Student: What is the starting design, and how does it sit on its target?

The target is ribosomal RNA small subunit methyltransferase G from Actinomycetota: MKPLLKQYVAAVRGGPHGLFSRGDLERLDAHALDGAAGADALAERGVRSLVDIGSGGGVPGLPLAIEMPHAHVHLVESQGWKCEFLLACARALDLDSRVTVHQSRAEEAVAVIGRESLDAGVARAVAAPAIVAEYLSPFVRVGGTLLMWSTSAQAADLDPDPGRRRLGLGDVEVIAVESPLRDSAVLIAWPKIAPCDEAIPRRNGVAARKPLK

The binder is a 93-residue miniprotein: SSERLRPAREWLRNLQKGGRNSSLEKFRAAFAAAEEVIEAARETGNEVLLKVAVTARDFLEGTGVDPNIPDFNPDDVLEPAFSAYFALDKALR

Predicted structure:
Amino acid sequence: MKPLLKQYVAAVRGGPHGLFSRGDLERLDAHALDGAAGADALAERGVRSLVDIGSGGGVPGLPLAIEMPHAHVHLVESQGWKCEFLLACARALDLDSRVTVHQSRAEEAVAVIGRESLDAGVARAVAAPAIVAEYLSPFVRVGGTLLMWSTSAQAADLDPDPGRRRLGLGDVEVIAVESPLRDSAVLIAWPKIAPCDEAIPRRNGVAARKPLK
Amino acid sequence: SSERLRPAREWLRNLQKGGRNSSLEKFRAAFAAAEEVIEAARETGNEVLLKVAVTARDFLEGTGVDPNIPDFNPDDVLEPAFSAYFALDKALR
């Protein structure tokens, strides 16, 4: 494992309780490597800026910042104490020049970061794919990519049209990856091929309560 | 402030590089930074900051392994070093 990624793992273990469950802390190296597994797919797509929504303890955003030294990474997290950790961790790892922490809901962060201004949006373990796509699309420029950590089973159950036309998304690509954390690990990739509907993002919580059809 | 934490951050970087002898120098600098926070806490009468800073200093002292010990491994002290660093950072905010 790369030295800086080992330091990230040590930083989380030295950080406040509650960033990860006890079981996840026992496998924290595997979680860091799982987050890092998206770096090649993003780099191949020329990604130099990205948002991680629901960053929590920093996976995948901080592992990606470590693996992608040319990328600026925006971490969006609503809980203040988690944001305090993310910022302190980024500073301790000398990532703070290219990691920005936003204490915000995803819906509200779009105006702050800039509508459709980023090369990519990423999420892991946040919500069902349709909900994740709605959260990420308004951040991502036409020509960019949405990337979601998933399993082959979840990818096989994807609704072919869960409002993707309103989100400006093209056909999904399923990318198999090796992960020490999960069997049958995949990345779900949506190309951003058109602007997102001006009504997106909807008000806080609507995406989760009433996912697009 | 972030400037008061610079020696502790440099100590963490040195542990990353595996530098046994330079680790002792960086550890001493990080220990001195904790001592400065303790002094500031005493001067202002901030008992919460004093308790946190003393705990962090003592933790650094307990992790400050003599690099001439034959089985010294910088990786063994990374987690407690980060714990001390985050405690100091929180106390200074």

Tutor: All the structures and binding outcomes we discuss are computed, not measured. On the binder's fourth helix, Phe82 and Phe86 cover a largely nonpolar target patch that includes Ala11, Gly14, Phe85, Ala88 and Ala92, with binder Glu79, Ser83 and Tyr85 alongside. On its first helix, Arg13 forms a salt bridge with target Asp94, and Gln16 hydrogen-bonds to target Gln7.

Student: If the F86Y candidate were built, would it beat the starting design at binding?

Tutor: Probably not; it is predicted to fall short. Binder Phe86 lies against target Ala11, Gly14, Gly15, Phe85, Ala88 and Cys89. With tyrosine, no reliable placement emerges. Perhaps the added hydroxyl has no partner in this arrangement. The starting design remains the current lead.

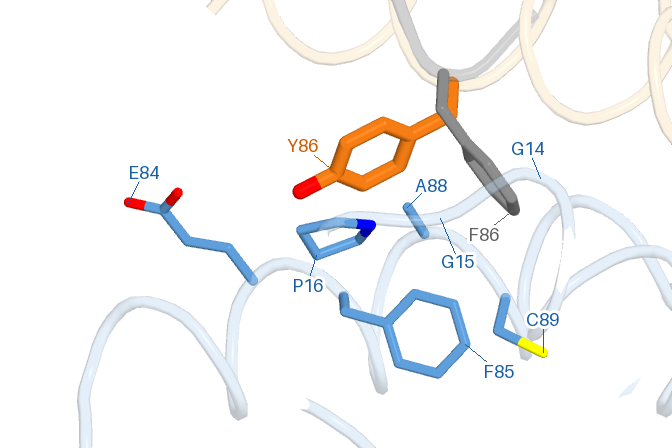
F86Y near target Gly14, Phe85 and Ala88, with the old side chain gray, the new one orange and target residues blue. Here and below, any dashes link polar atoms that lie close in one sampled model; the text follows the consensus of the predictions, so the two can differ.

Student: Which direction does binding move with G19I?

Tutor: Sharply upward, in the prediction. Binder Gly19 has no lasting contact, whereas Ile19 rests against target Gln7 and hydrogen-bonds to it through the backbone. Binder Gln16 switches from Gln7 to target Arg91, Ala92 and Asp94, while binder Arg13 loses its salt bridge. Isoleucine plausibly adds packing surface and steadies the helix. This becomes the current lead.

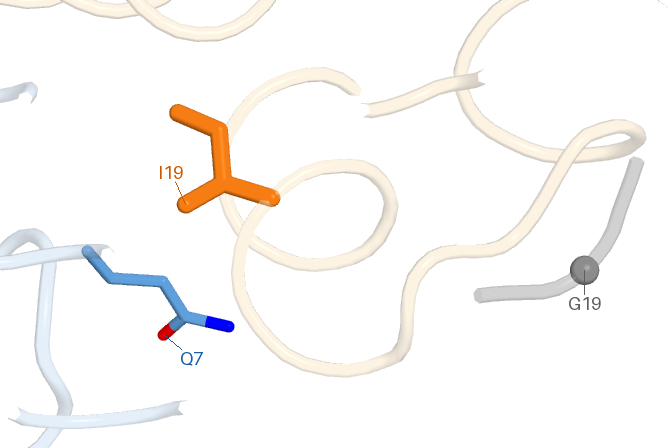
G19I beside target Gln7, with the earlier binder overlaid on the candidate's pose.

Student: Does the R20S candidate bind less or more avidly than the current lead?

Tutor: Less avidly, by prediction. Binder Arg20 lies along target Leu4, Ala92 and Leu93, hydrogen-bonds to Gln7 and the Leu93 backbone, and pairs with Asp94. Serine only grazes the site. New hydrogen bonds from binder Gln16 and Ser22 apparently cannot replace arginine's reach and charge, so Arg20 stays.

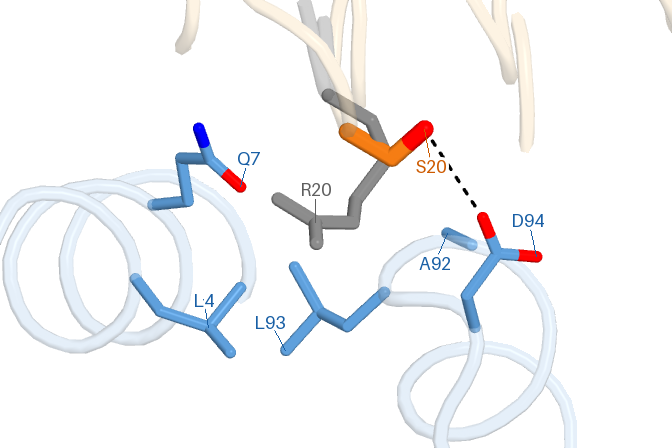
R20S among target Leu4, Gln7, Leu93 and Asp94.

Student: Would Q16R hurt how this binder sticks?

Tutor: Yes, it's predicted to hurt. Binder Gln16 hydrogen-bonds to target Asp94 and the Arg91 backbone, and touches Ala92. Arginine makes a salt bridge with Asp94 but gives up the rest, and binder Arg93 leaves target Arg91. A charge pair seems a poor trade for the amide's fit, and Gln16 is kept.

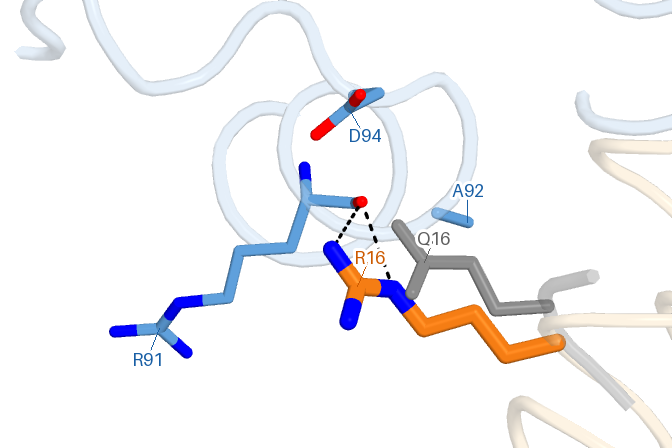
Q16R beside target Arg91, Ala92 and Asp94.

Student: Can Y85M be regarded as beneficial for engaging the target?

Tutor: No, it is expected to be very detrimental. Tyrosine and methionine both touch target Ala92, so that contact doesn't explain it. However, binder Gln16 loses its hold on target Arg91, Ala92 and Asp94, even as binder Arg20 gains a bond to the Arg91 backbone. The rigid ring may help align the two binder helices on the target. Tyr85 stays.

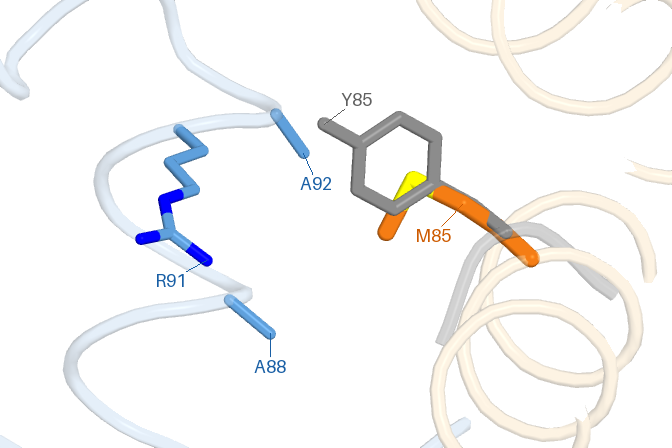
Y85M near target Ala88, Arg91 and Ala92.

Student: What's the binding verdict on F86Y in the current lead?

Tutor: Favorable: stronger predicted binding. Binder Tyr86 keeps the packing on target Phe85 and Ala88, trades the other phenylalanine contacts for Pro16, and hydrogen-bonds to the Phe85 backbone. Elsewhere, several contacts with target Gln7 fade, while binder Asp75 reaches target Lys6. This substitution fared worse before G19I, so the pose that came with Ile19 may give the hydroxyl a partner. The current lead is now G19I+F86Y.

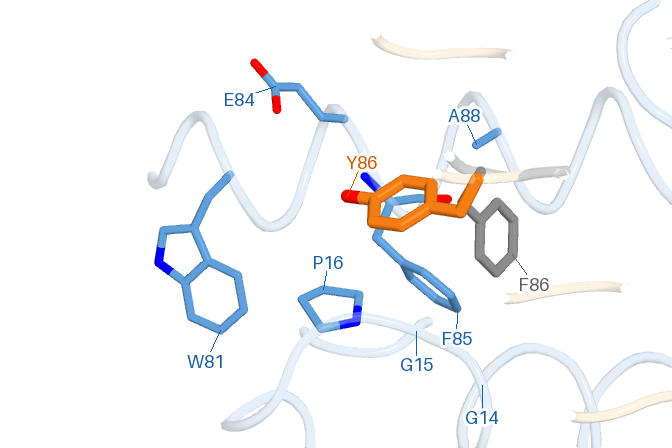
F86Y in the Ile19 background, near target Pro16, Phe85 and Ala88.

Student: Would an R20N candidate outdo the current lead?

Tutor: Probably not; it is predicted to fall far short. Asparagine keeps the backbone bond to target Gln7, still touches Leu93 and bonds to the Ala92 backbone, but lacks arginine's contacts with Leu4 and Asp94. Binder Gln16 also loses target Asp94, and binder Asp75 and Leu78 lose contacts. As with serine, a short neutral side chain seems unable to span this site. Arg20 remains.

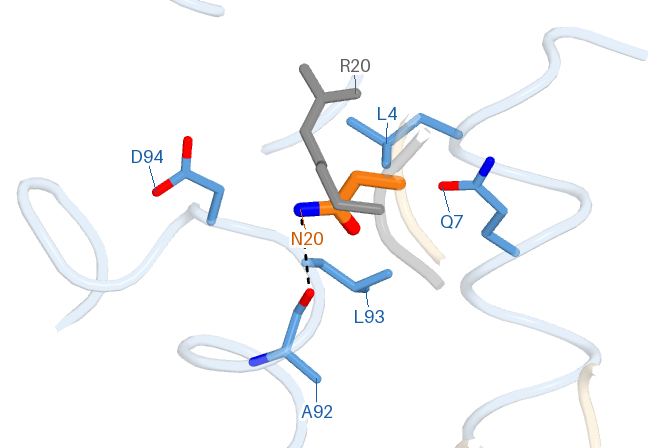
R20N among target Leu4, Gln7, Ala92, Leu93 and Asp94.

Student: Which way does binding go with Y86Q?

Tutor: Steeply downward in the model, which finds no dependable pose. Glutamine can hydrogen-bond, but it lacks the broad ring that binder Tyr86 lays against target Pro16, Phe85 and Ala88. Polarity alone is apparently insufficient, and tyrosine is retained.

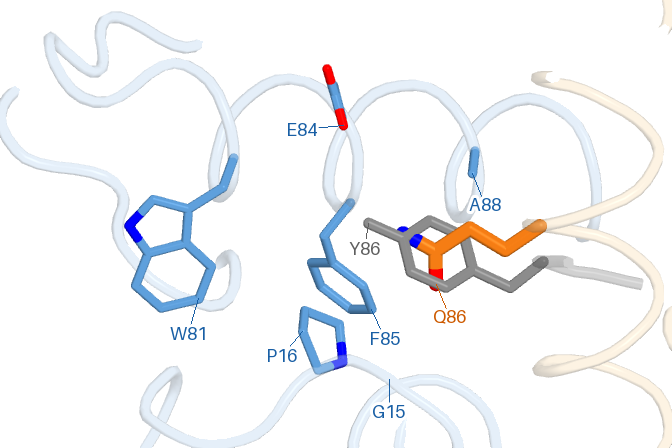
Y86Q near target Pro16, Phe85 and Ala88.

Student: Is the S22L candidate a less or more avid binder than the current lead?

Tutor: More avid, according to the prediction. Ser22, in a binder loop, only brushes target Gln7. Leucine packs against it, and binder Ile19 regains its own packing there, although binder Phe82 loses target Ala88. Glutamine has methylene groups that a nonpolar neighbor can cover, which may explain the gain. S22L joins the current lead.

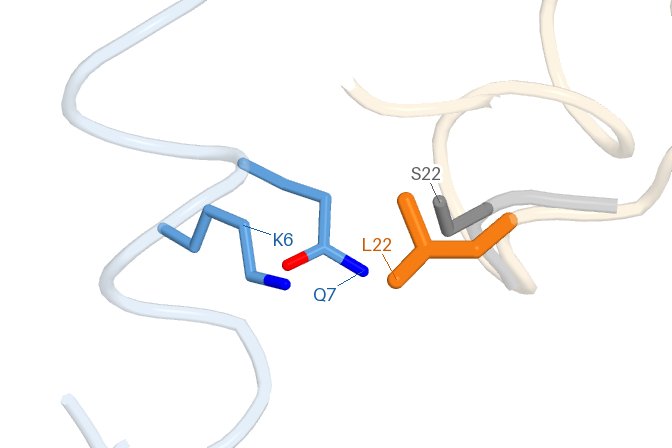
S22L beside target Lys6 and Gln7.

Student: Would L22A harm the binder's grip?

Tutor: Yes, the prediction is a weaker grip. Alanine hardly reaches target Gln7, and binder Arg20 loses its salt bridge with target Asp94. Since serine and alanine both trail leucine, the position seems to need length as well as nonpolar character. Leu22 stays.

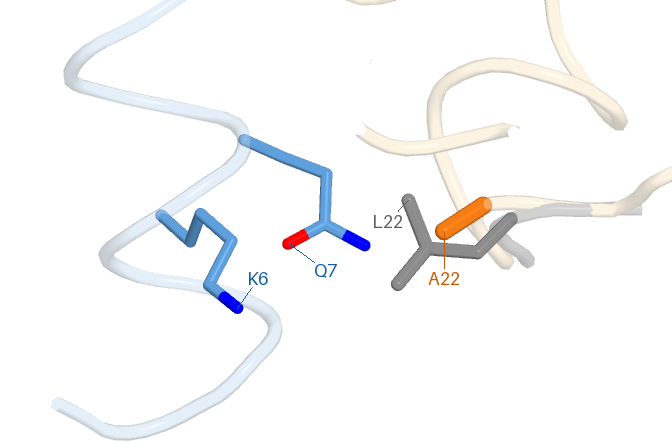
L22A beside target Lys6 and Gln7.

Student: Does Y85Q count as beneficial?

Tutor: No, it is predicted to be strongly detrimental. In the current lead, binder Tyr85 covers target Ala88 and Ala92 and hydrogen-bonds to the Ala92 backbone. The glutamine candidate has no convincing placement. Together with methionine, this suggests that flexible chains cannot replace a flat ring over these small residues. Tyr85 is kept.

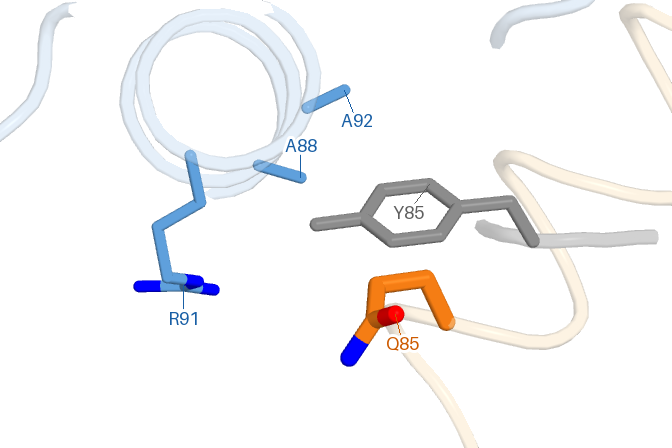
Y85Q overlaid on the lead's pose, near target Ala88, Arg91 and Ala92.

Student: What's the verdict on D89N?

Tutor: Unfavorable: weaker binding is expected. Binder Asp89 forms a salt bridge with target Arg91. Asparagine, similar in size but neutral, loses it and merely skims target Ala88, while binder Tyr85 loses its bond to the target backbone. The negative charge probably matters, so Asp89 stays.

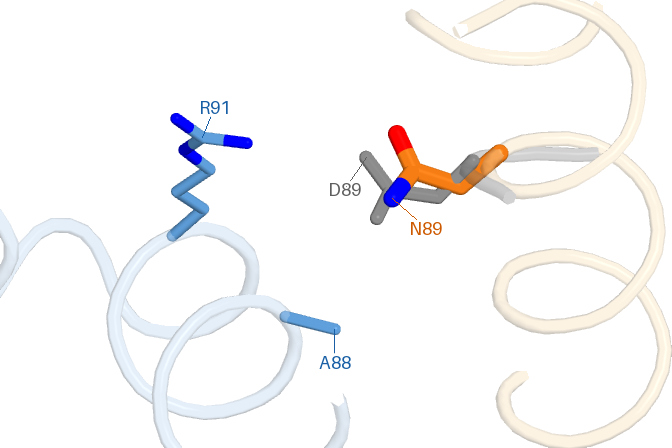
D89N near target Ala88 and Arg91.

Student: If the Q16V candidate were made, would it bind better than the current lead?

Tutor: Probably not; the prediction puts it far behind. Valine's side chain cannot make the hydrogen bonds that binder Gln16 forms with target Asp94 and the Arg91 and Ala92 backbones. The helix appears to shift: Val16 bonds through its backbone to target Gln7, binder Ile19 and Arg20 lose their bonds there, and binder Arg13 takes over target Arg91 and Asp94. Gln16 remains.

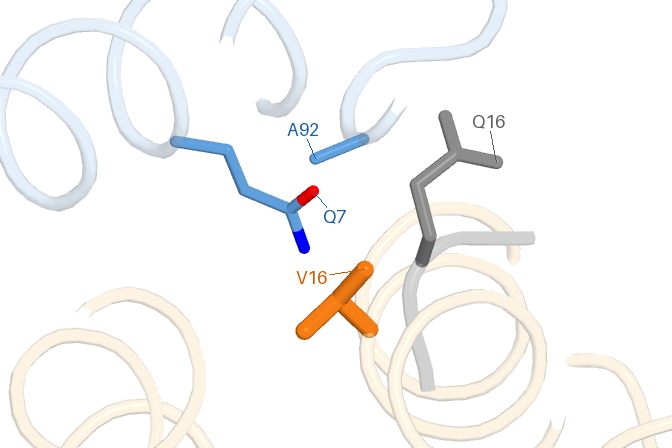
Q16V near target Gln7 and Ala92, with the earlier binder overlaid on the candidate's pose.

Student: Where does I19T take binding?

Tutor: Far downward, as modelled, with no trustworthy pose. Binder Ile19 both packs against target Gln7 and bonds to it through the backbone. Threonine has the same backbone and similar branching, but is smaller and polar, which points to nonpolar bulk as the useful feature. Ile19 is retained.

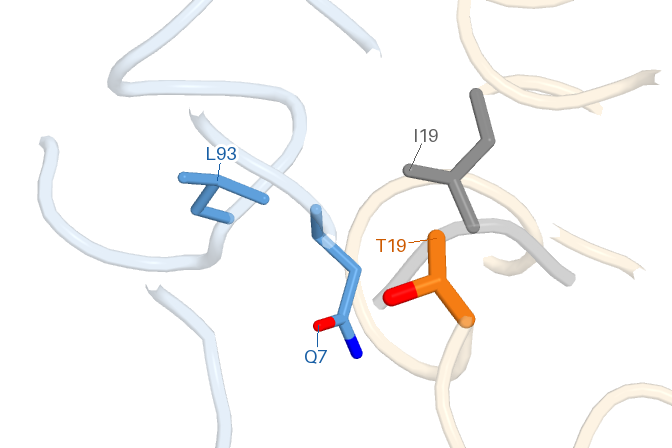
I19T overlaid on the lead's pose, near target Gln7 and Leu93.

Student: Does the Y86R candidate bind less or more avidly?

Tutor: Much less avidly, the model predicts, and it cannot place the binder with confidence. Arginine could donate a hydrogen bond, but it would put a charge on the nonpolar surface of target Pro16, Phe85 and Ala88. Like glutamine, it seems a poor substitute for an aromatic ring. Tyr86 stays.

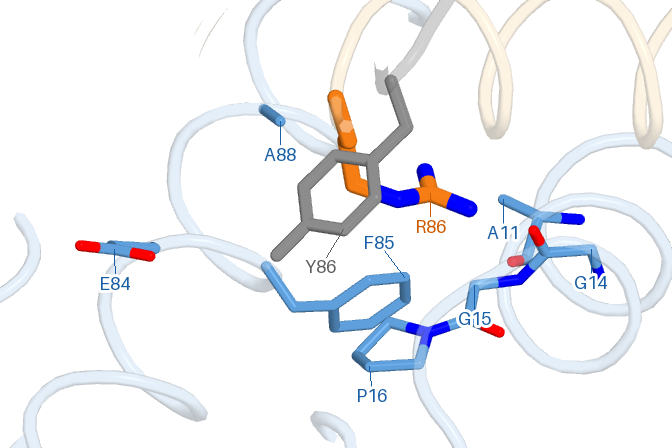
Y86R overlaid on the lead's pose, near target Pro16, Phe85 and Ala88.

Student: Would F82W hurt binding?

Tutor: Yes, it's predicted to hurt badly, leaving no reliable pose. Binder Phe82 nestles among target Ala11, Gly14, Gly15, Phe85, Cys89 and Ala92. Tryptophan is aromatic too, but is probably too large for that space. Phe82 is kept.

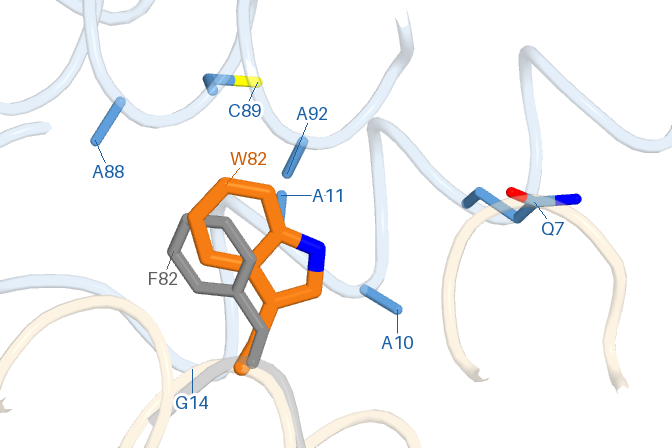
F82W among target Ala11, Gly14, Cys89 and Ala92.

Student: Can Q16F be considered beneficial?

Tutor: No, it is computed to be highly detrimental, and the binder has no settled position. Phenylalanine brings bulk but cannot reproduce binder Gln16's hydrogen bonds to target Arg91, Ala92 and Asp94. With arginine and valine also trailing, the site appears to suit a neutral amide. Gln16 stays.

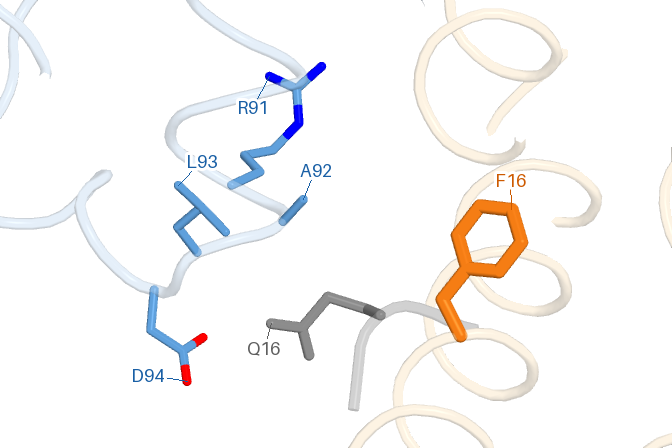
Q16F overlaid on the lead's pose, near target Arg91, Ala92 and Asp94.

Student: Which design comes out best overall?

Tutor: G19I+S22L+F86Y, which has a confidently modelled interface and is predicted to bind far better than the start.

Its sequence is: SSERLRPAREWLRNLQKGIRNLSLEKFRAAFAAAEEVIEAARETGNEVLLKVAVTARDFLEGTGVDPNIPDFNPDDVLEPAFSAYYALDKALR

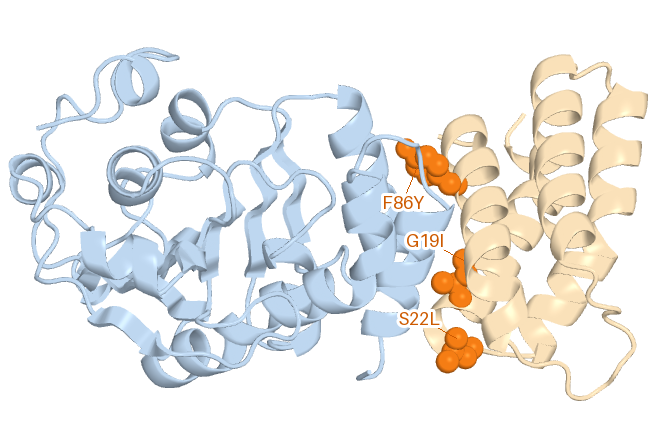
The whole final complex, with the target pale blue, the binder pale orange and the side chains that differ from the start as orange spheres.

Student: So what does this target want from a binder?

Tutor: The predictions favor aromatic rings on the binder's fourth helix: phenylalanine at 82 in the nonpolar patch, tyrosine at 85 over target Ala88 and Ala92, and tyrosine at 86 against target Pro16 and Phe85, though that one is favored only once Ile19 is present. Nearby, binder Asp89 supplies a negative charge for target Arg91.

On the first helix and the following loop, they favor nonpolar bulk against target Gln7, from Ile19 and Leu22. Binder Gln16 bonds to the target backbone and Asp94, while the long, positive Arg20 spans target Leu4, Leu93 and Asp94. Salt bridges from binder Lys17 to target Asp94 and binder Asp75 to target Lys6 also appear, but those positions are untested.

The predictions argue against tryptophan at binder position 82, flexible chains in place of the rings at 85 and 86, small side chains at 19, 20 or 22, neutralizing Asp89, and trading the amide of Gln16 for a charged or nonpolar group.